The target is a response regulator from the Rhizobium/Agrobacterium group. Its binding site is a helix with exposed hydrophobic and acidic side chains, flanked by strands and loops.

Target sequence: MEKLRILLAEDEPLISIFFAELLVEMGYEVCAIEVTEDAAVEAATRLKPDLLIVDRHLKQGSGIVAVARILKEGPVSYIFMTGDRLVREEVPANAIILQKPFLDADVDQAIHAAMQAAGRPF

Starting design, a 92-residue minibinder: QKERSSSELLEEILEEVIKGENVNPEDFRELFRLMRKARKKKMSAAEFVKKHKKNIKKVGSVDGENKADAFAKLFYYQDPSLSPADLEELLQ

Predicted starting complex, target first:
């Protein structure tokens, strides 16, 4: 069984490394780590990840907009990360949200929820 | 562009993070491992700092000016509101 391939969009380098190592320890593959909206869209188009995990705010642009742009090219599972209070009108009503701070179990639950919502086996 | 493994990607980003810093990459990796274990045990920040102060000091930023901020980002990456003063106190 192939590892789930995750694109991570997070603009703080130390946070991105720490989170990516957590994902790898859980048995997932991190195929890209991007810091801007445009870079996330470009990498998703090129690498076609199974799952997007994106911070709401990026260095240049928005993780919300990045996901919307990527979805125009085809279905993909996604999770939004946020450290502040999320305004629900900014995301789809059924979007999976990983509210910081979170535990390892919260990450695993969010991934399973996001993959099941798309009807994708993994 | 060819797809890189998770390990290759993480190595490249770590090298970029420590560029210009007086920090050994292997000391960062050891601290990350210790933080992983602490999170699984739900260890508090105070307990972690007390138990692993030596490892934290190895990866503190140069000149000490950003040591507390760098540690806050590494340990409590989900809550960047933890102040440098709070971390300085914990590291005493």
């Amino acid at each position: 069984m192939e590892k789930l391939r995750i694109l991570l969009a997070e603009d703080e380098p130390l946070i991105s490394i720490f989170f990516a190592e957590l994902l790898v320890e859980m048995g997932y593959e991190v195929c890209a780590i991007e810091v801007t909206e445009d870079a996330a869209v470009e990498a998703a188009t090129r690498l076609k990840p199974d799952l997007l995990i994106v911070d709401r705010h990026l260095k240049q642009g928005s993780g919300i907009v990045a996901v919307a742009r990527i979805l125009k090219e085809g279905p993909v599972s996604y999770i939004f990360m946020t450290g502040d209070r999320l305004v629900r009108e900014e995301v789809p009503a059924n979007a999976i949200i990983l509210q910081k701070p979170f535990l390892d179990a919260d990450v695993d639950q969010a991934i399973h929820a996001a993959m099941q919502a798309a009807g994708r086996p993994f | 562009q060819k797809e890189r493994s998770s390990s290759e990607l993480l190595e490249e980003i770590l090298e970029e993070v420590i560029k210009g810093e007086n920090v050994n990459p292997e000391d960062f990796r050891e601290l990350f491992r210790l933080m992983r274990k602490a999170r699984k045990k739900k260890m508090s920040a105070a307990e972690f700092v007390k138990k692993h102060k030596k490892n934290i000091k190895k990866v503190g930023s140069v000149d000490g000016e950003n040591k507390a901020d760098a540690f806050a980002k590494l340990f409590y990456y989900q809550d960047p509101s933890l102040s440098p003063a709070d971390l300085e106190e914990l590291l005493q």

Every structure and binding effect here is a computer prediction, not an experimental finding. Each candidate is made from, and compared with, the best design so far, called the incumbent. Residues belong to the binder unless identified as the target's.

Problem: What comes of phenylalanine in place of Ile13, asparagine in place of Phe32 and phenylalanine in place of Tyr77?

Solution: They are predicted to be tolerated, and the incumbent stays. Phe13 extends its packing to target Pro13 and Ser16. Asn32 trades hydrophobic contacts for a hydrogen bond to target Glu21, while Phe77 leaves target Ile15 and Phe18 for Lys100. Gains and losses may cancel.

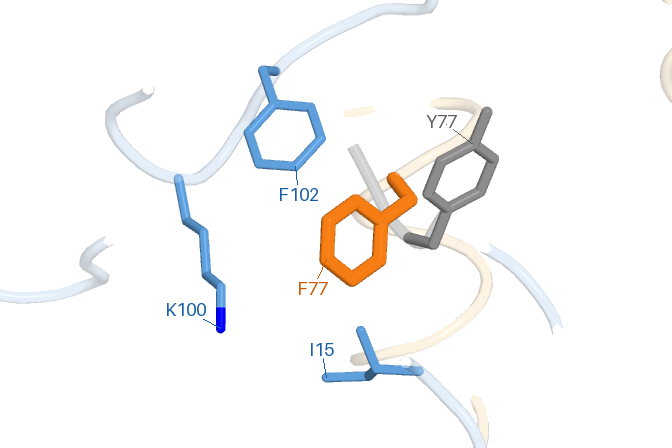
Phenylalanine (new, orange) in place of Tyr77 (old, gray, overlaid on the new pose), with target Ile15, Lys100 and Phe102 in blue. Dashes in these pictures mark polar contacts in a single prediction; a bond that most other predictions lack is treated as absent in the text.

Problem: How does glutamate in place of Gln1 fare alongside valine in place of Ser6, threonine in place of Leu9 and phenylalanine in place of Arg36?

Solution: The candidate underperforms in silico, with no reliable placement. In the incumbent, Ser6 hydrogen-bonds to the backbone of target Val30, Leu9 covers the adjoining strand, and Arg36 pairs with target Glu25. Disturbing any of these could be responsible.

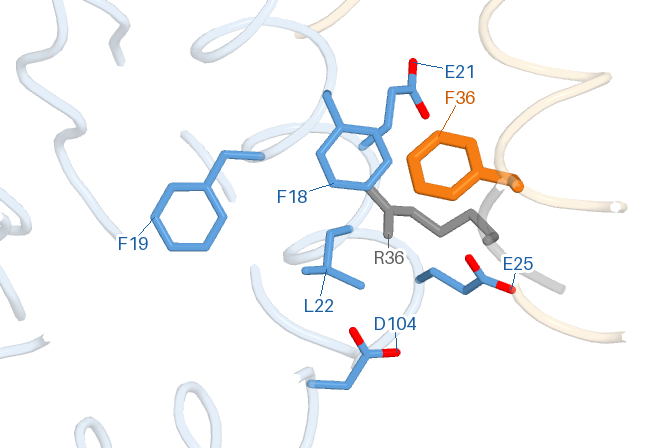
Phenylalanine in place of Arg36, with target Phe18, Glu21 and Glu25.

Problem: What about glutamate in place of Arg36 alone, in helix 2?

Solution: The modelled interaction gets weaker, and the pose is uncertain. Arginine lies against target Phe18 and forms a salt bridge with Glu25, so an acid here probably turns attraction into repulsion.

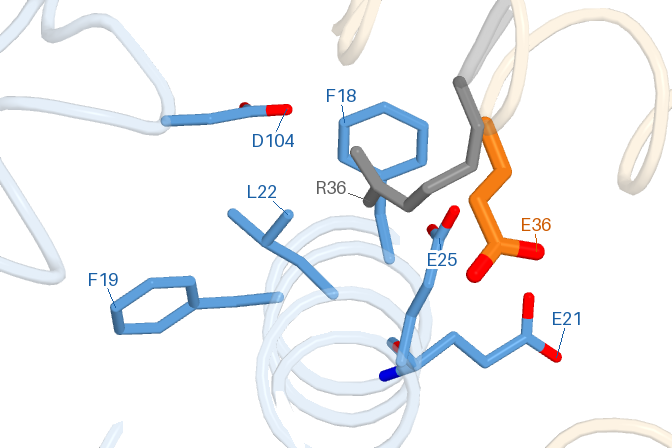
Glutamate in place of Arg36, overlaid on the earlier pose, with target Phe18, Glu21 and Glu25.

Problem: Does arginine in place of Lys73, in helix 4, matter?

Solution: The prediction is about level, so the incumbent remains. Arginine keeps the charge that pairs lysine with target Glu12, but the pose is too doubtful to show whether the bridge survives.

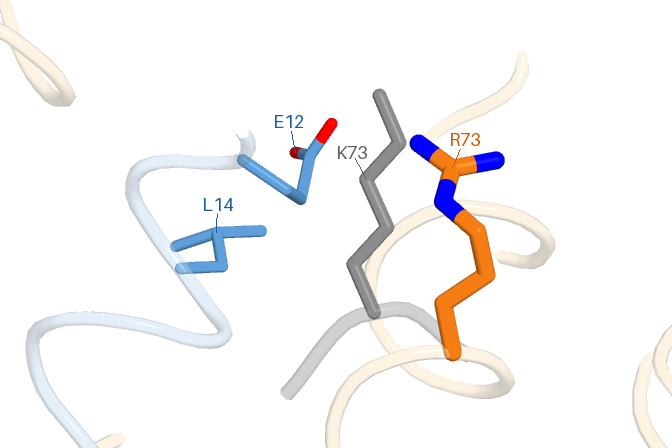
Arginine in place of Lys73, with target Glu12 and Leu14.

Problem: What follows from lysine in place of Leu9, leucine in place of Arg36 and isoleucine in place of Leu74?

Solution: The set is predicted to be damaging, and no dependable pose emerges. Lysine brings charge to a position that covers target Val30, Cys31 and Ala32, and leucine cannot pair with target Glu25. Either could hurt. Leu74 only grazes the target beforehand.

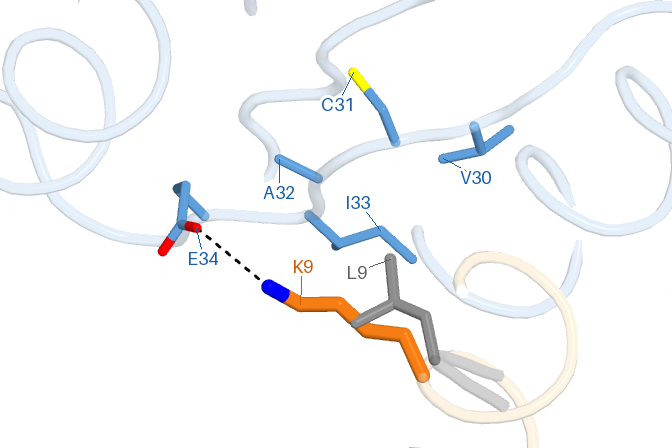
Lysine in place of Leu9, with target Val30 through Glu34.

Problem: What does isoleucine in place of Leu10 do in helix 1?

Solution: It outperforms in silico and becomes the incumbent. Isoleucine keeps target Ala20 and Glu21 but releases Ile17. Nearby, Ile13 gains target Pro13 and Leu9 loses target Val30. Branching closer to the backbone may seat the helix differently.

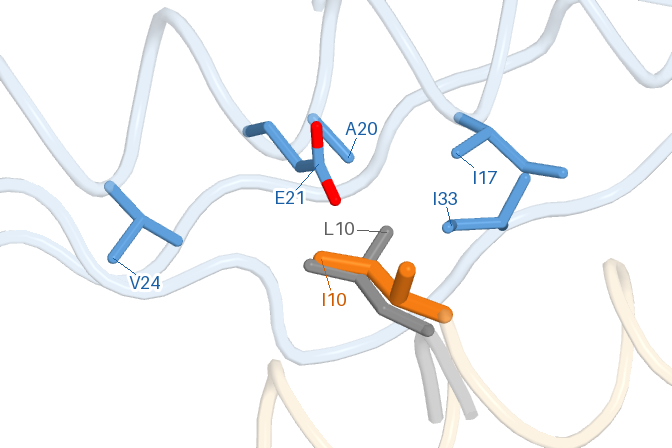
Isoleucine in place of Leu10, with target Ile17, Ala20 and Glu21.

Problem: How do valine in place of Leu9, alanine in place of Val17 and valine in place of Lys67 fare?

Solution: They are predicted to be neutral and are not kept. Val9 shifts from target Cys31 toward Ile33, Ala17 still meets target Pro13, and Val67 finds target Leu14. Arg36 and Lys40 lose their bridges to target Glu25, but Arg39 forms one, perhaps compensating.

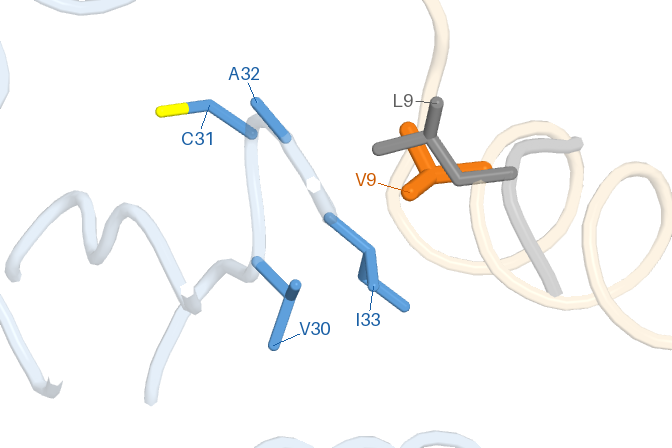
Valine in place of Leu9, with target Val30 through Ile33.

Problem: What happens with histidine in place of Ser6, asparagine in place of Lys73 and isoleucine in place of Tyr77?

Solution: The modelled interaction gets much weaker, and the binder cannot be placed with confidence. The old side chains supply hydrogen bonds to target Val30 and Lys100, a bridge to target Glu12 and packing against target Phe102. Which edit matters most is unresolved.

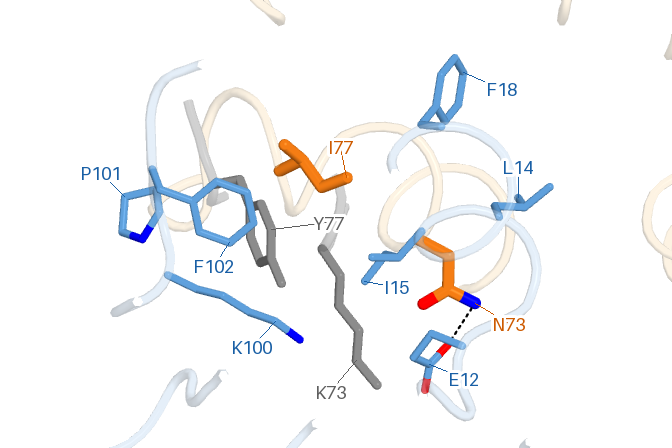
Isoleucine in place of Tyr77 and asparagine in place of Lys73, with target Glu12, Lys100 and Phe102.

Problem: And leucine in place of Ile10, with methionine in place of both Leu14 and Phe28?

Solution: This candidate underperforms in silico. All three positions keep their partners, but Ile13 loses target Pro13 and Leu9 regains target Val30. That reverses the shifts seen with isoleucine at position 10, though the flexible methionines may also contribute.

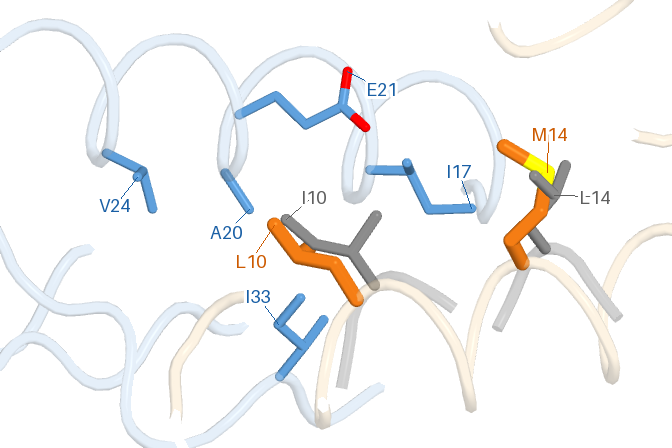
Leucine in place of Ile10 and methionine in place of Leu14, with target Ile17, Ala20 and Glu21.

Problem: What results from valine in place of Leu9, tryptophan in place of Phe28 and arginine in place of Asn66?

Solution: The modelled interaction gets stronger, and all three edits carry forward. Val9 again moves toward target Ile33, Trp28 keeps target Leu14, and Arg66, like asparagine, has no lasting partner. The larger ring may cover the leucine better, but the contacts do not single out a cause.

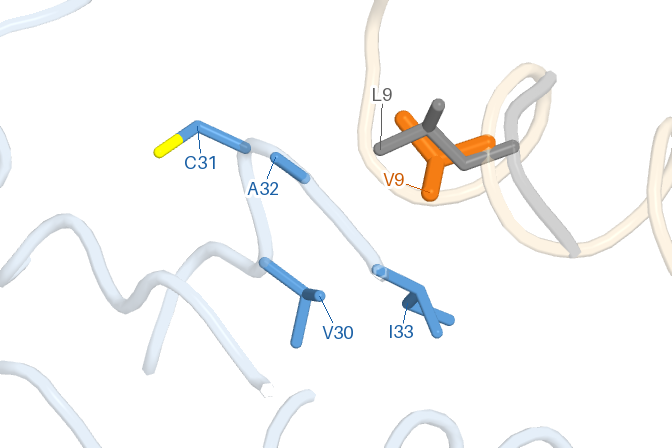
Valine in place of Leu9, with target Cys31, Ala32 and Ile33.

Problem: What of alanine in place of both Val9 and Leu14, with tyrosine in place of Phe32?

Solution: These edits are predicted to be severely damaging, leaving the pose unsettled. The alanines trim side chains that touch target Ala32, Ile33 and Ile17, while tyrosine adds a hydroxyl to a ring resting on target Ile17 and Phe18. Lost packing or a poorly accommodated polar group could explain it.

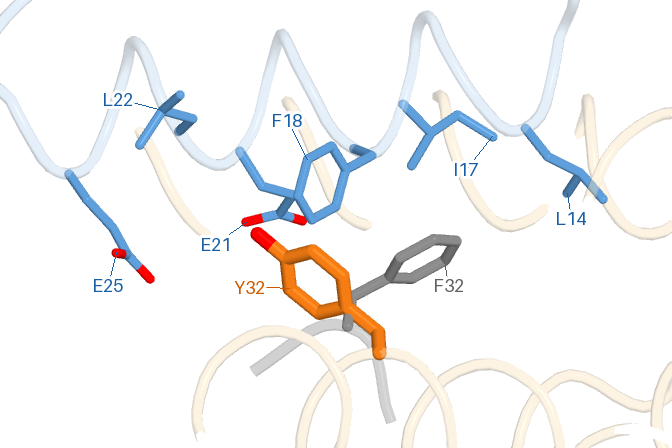
Tyrosine in place of Phe32, with target Ile17, Phe18 and Glu21.

Problem: How does tyrosine in place of Arg36 compare?

Solution: It underperforms in silico. The incumbent's arginine bridges target Glu21 and Glu25 and lies against Phe18. Tyrosine touches target Leu22 and Glu25 but forms no salt bridge, and Lys40 loses its own. Although Arg29 picks up target Glu21, bulk seems a poor substitute for charge here.

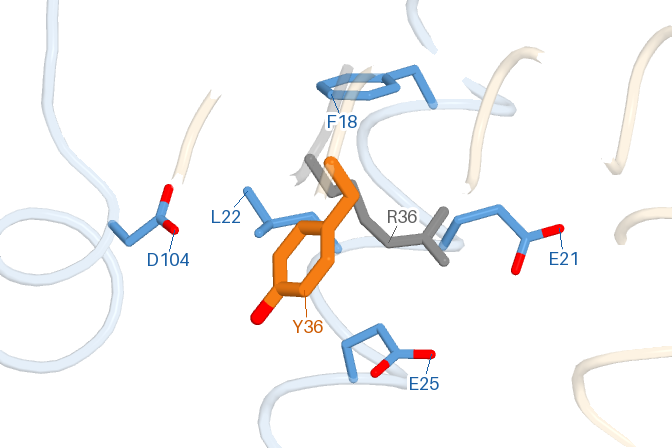
Tyrosine in place of Arg36, with target Glu21, Leu22 and Glu25.

Problem: What do lysine in place of Val9, glutamine in place of Arg36 and alanine in place of Lys40 produce?

Solution: The modelled interaction gets far weaker, with no trustworthy pose. Both positive partners of target Glu25 disappear, and a charge replaces the valine on target Ala32 and Ile33. Two separate patches probably suffer.

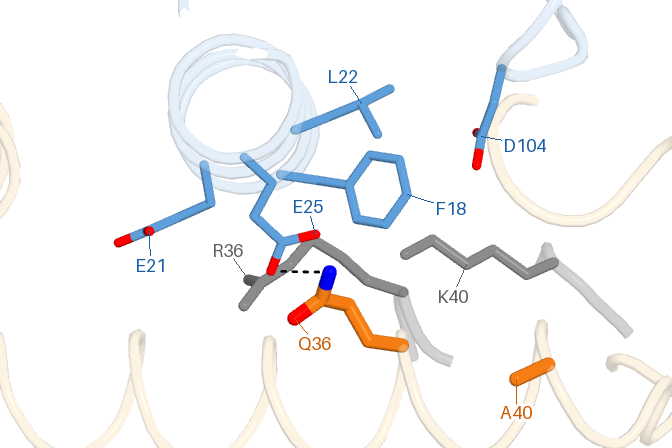
Glutamine in place of Arg36 and alanine in place of Lys40, with target Glu21 and Glu25.

Problem: What is the effect of alanine in place of both Ile13 and Val17, serine in place of Asp63 and glutamate in place of Lys73?

Solution: The combination is predicted to be advantageous and becomes the incumbent. Ala13 still meets target Ile17 and Ile33, Ala17 keeps target Pro13, and Ser63 has no steady partner. Glu73 leaves target Glu12 and bridges to Lys100, while Arg66 takes up target Glu12. Better charge matching is plausible, though no edit is isolated.

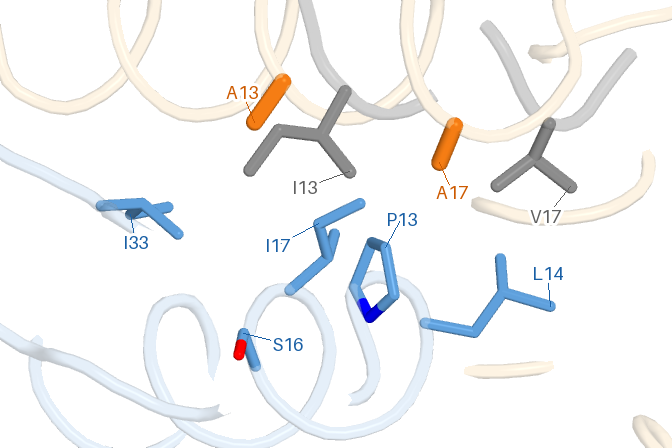
Alanine in place of Ile13 and Val17, with target Pro13, Ile17 and Ile33.

Problem: What does isoleucine in place of Met35 change in helix 2?

Solution: It is predicted to be tolerated, without displacing the incumbent. Both side chains rest on target Phe18, which seems to accept either hydrophobic shape.

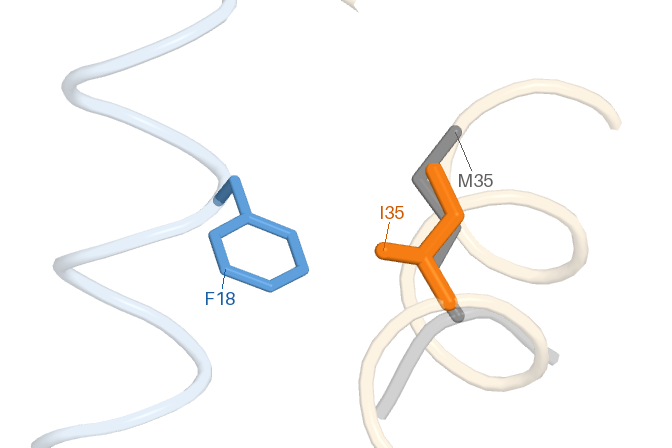
Isoleucine in place of Met35, with target Phe18.

Problem: And isoleucine in place of Leu74, in helix 4?

Solution: The modelled interaction holds about steady, and leucine stays. Both isomers contact target Phe18, with no new partner to distinguish them.

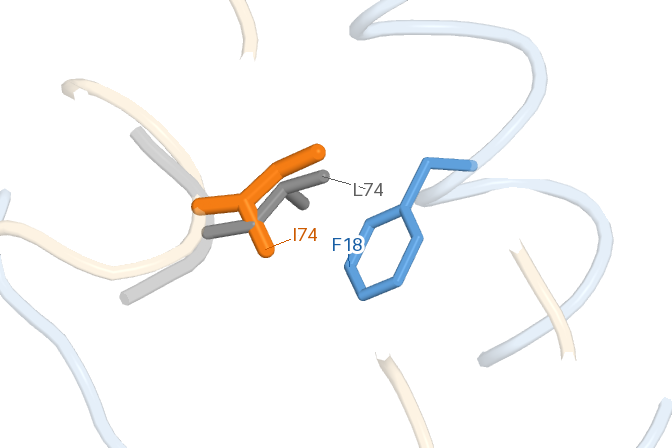
Isoleucine in place of Leu74, with target Phe18.

Problem: What comes of lysine in place of Arg36, histidine in place of Lys40, phenylalanine in place of Leu74 and tryptophan in place of Tyr77?

Solution: The candidate underperforms in silico. Phe74 adds target Ile15, Trp77 adds target Leu103, and Lys36 keeps both salt bridges. However, His40 only brushes target Glu25, and Arg29 and Phe32 lose target Glu21. Poorer coverage of these acids may outweigh the added packing.

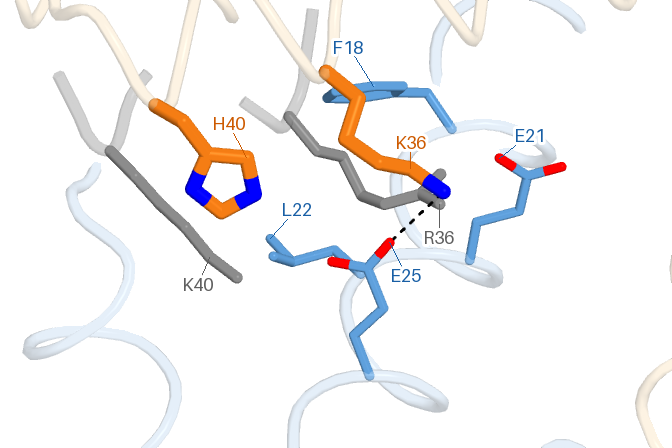
Lysine in place of Arg36 and histidine in place of Lys40, with target Glu21 and Glu25.

Problem: How do asparagine in place of Lys2, alanine in place of Leu14 and isoleucine in place of Leu74 fare?

Solution: The modelled interaction gets stronger, making this the incumbent. Position 2 remains without a steady partner, and Ala14 nearly lets go of target Ile17. Trp28 spreads onto target Pro13 and Ile17, possibly using the vacated room. Ile74 now reaches target Leu14 and Ile15, and Ser63 hydrogen-bonds to target Glu12. Since Ile74 is neutral alone and Ala14 also appears in a much weaker candidate, context seems important.

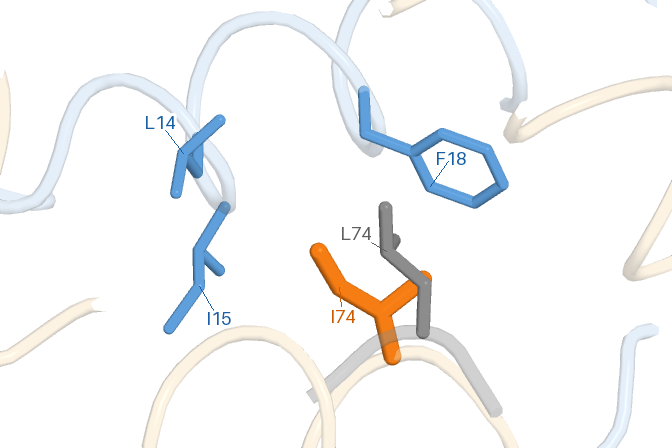
Isoleucine in place of Leu74, with target Leu14, Ile15 and Phe18.

Problem: What does leucine in place of Pro84 do in helix 5?

Solution: It is predicted to be strongly damaging and is dropped. Neither residue steadily touches the target, yet Trp28 loses target Pro13 and Ile17, and Ser63 loses its hydrogen bond. Proline may help hold the binder's shape, but local contacts cannot explain the result.

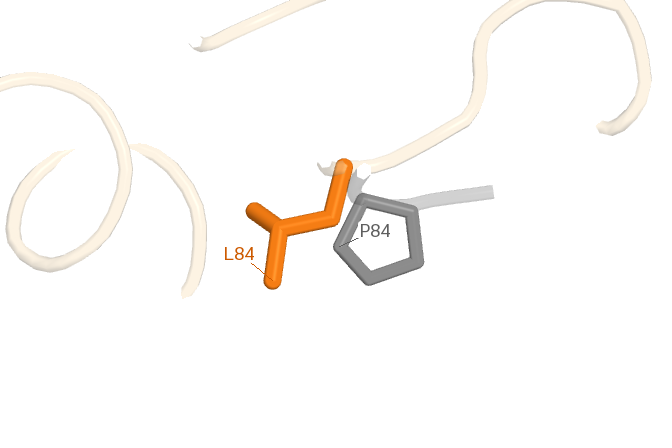
Leucine in place of Pro84, with the old binder overlaid on the new pose and no target residue close enough to draw.

The best design is the incumbent that introduces Asn2, Ala14 and Ile74. It far outperforms the start in silico, with a confidently predicted interface.

Final sequence: QNERSSSEVIEEAAEEAIKGENVNPEDWRELFRLMRKARKKKMSAAEFVKKHKKNIKKVGSVSGERKADAFAEIFYYQDPSLSPADLEELLQ

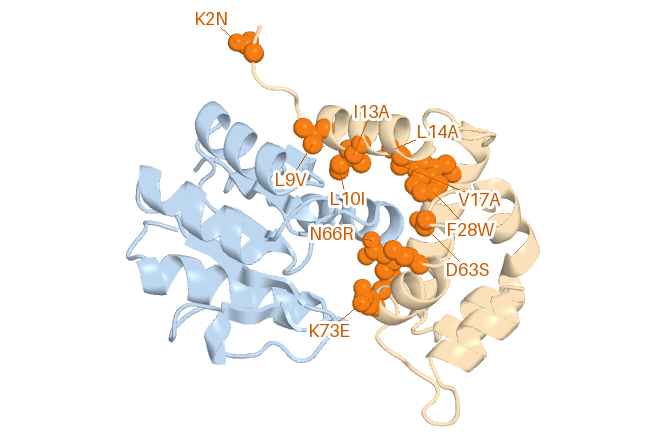
The final complex, with the target pale blue, the binder pale orange and side chains changed from the start as orange spheres.

For this target, the predictions favor a hydrophobic centre. Binder Trp28, Phe32, Met35 and Ile74 together cover target Pro13, Leu14, Ile15, Ile17 and Phe18. Helix 1 does well with branched Val9 and Ile10 against the target's strand and helix, and with alanines at 13, 14 and 17, though those are tested only in combinations.

Around that centre, the predictions favor matched charges: binder Arg36 and Lys40 for target Glu21 and Glu25, Arg39 for target Asp104, Arg66 for target Asp11 and Glu12, and Glu73 for target Lys100. Binder Ser6 and Ser63 add hydrogen bonds.

The clearest predicted liabilities are an acid or tyrosine at binder position 36 and leucine in place of Pro84. Lysine at position 9 and replacements for Ser6 or Lys40 also look unfavorable, although they always arrive with other edits.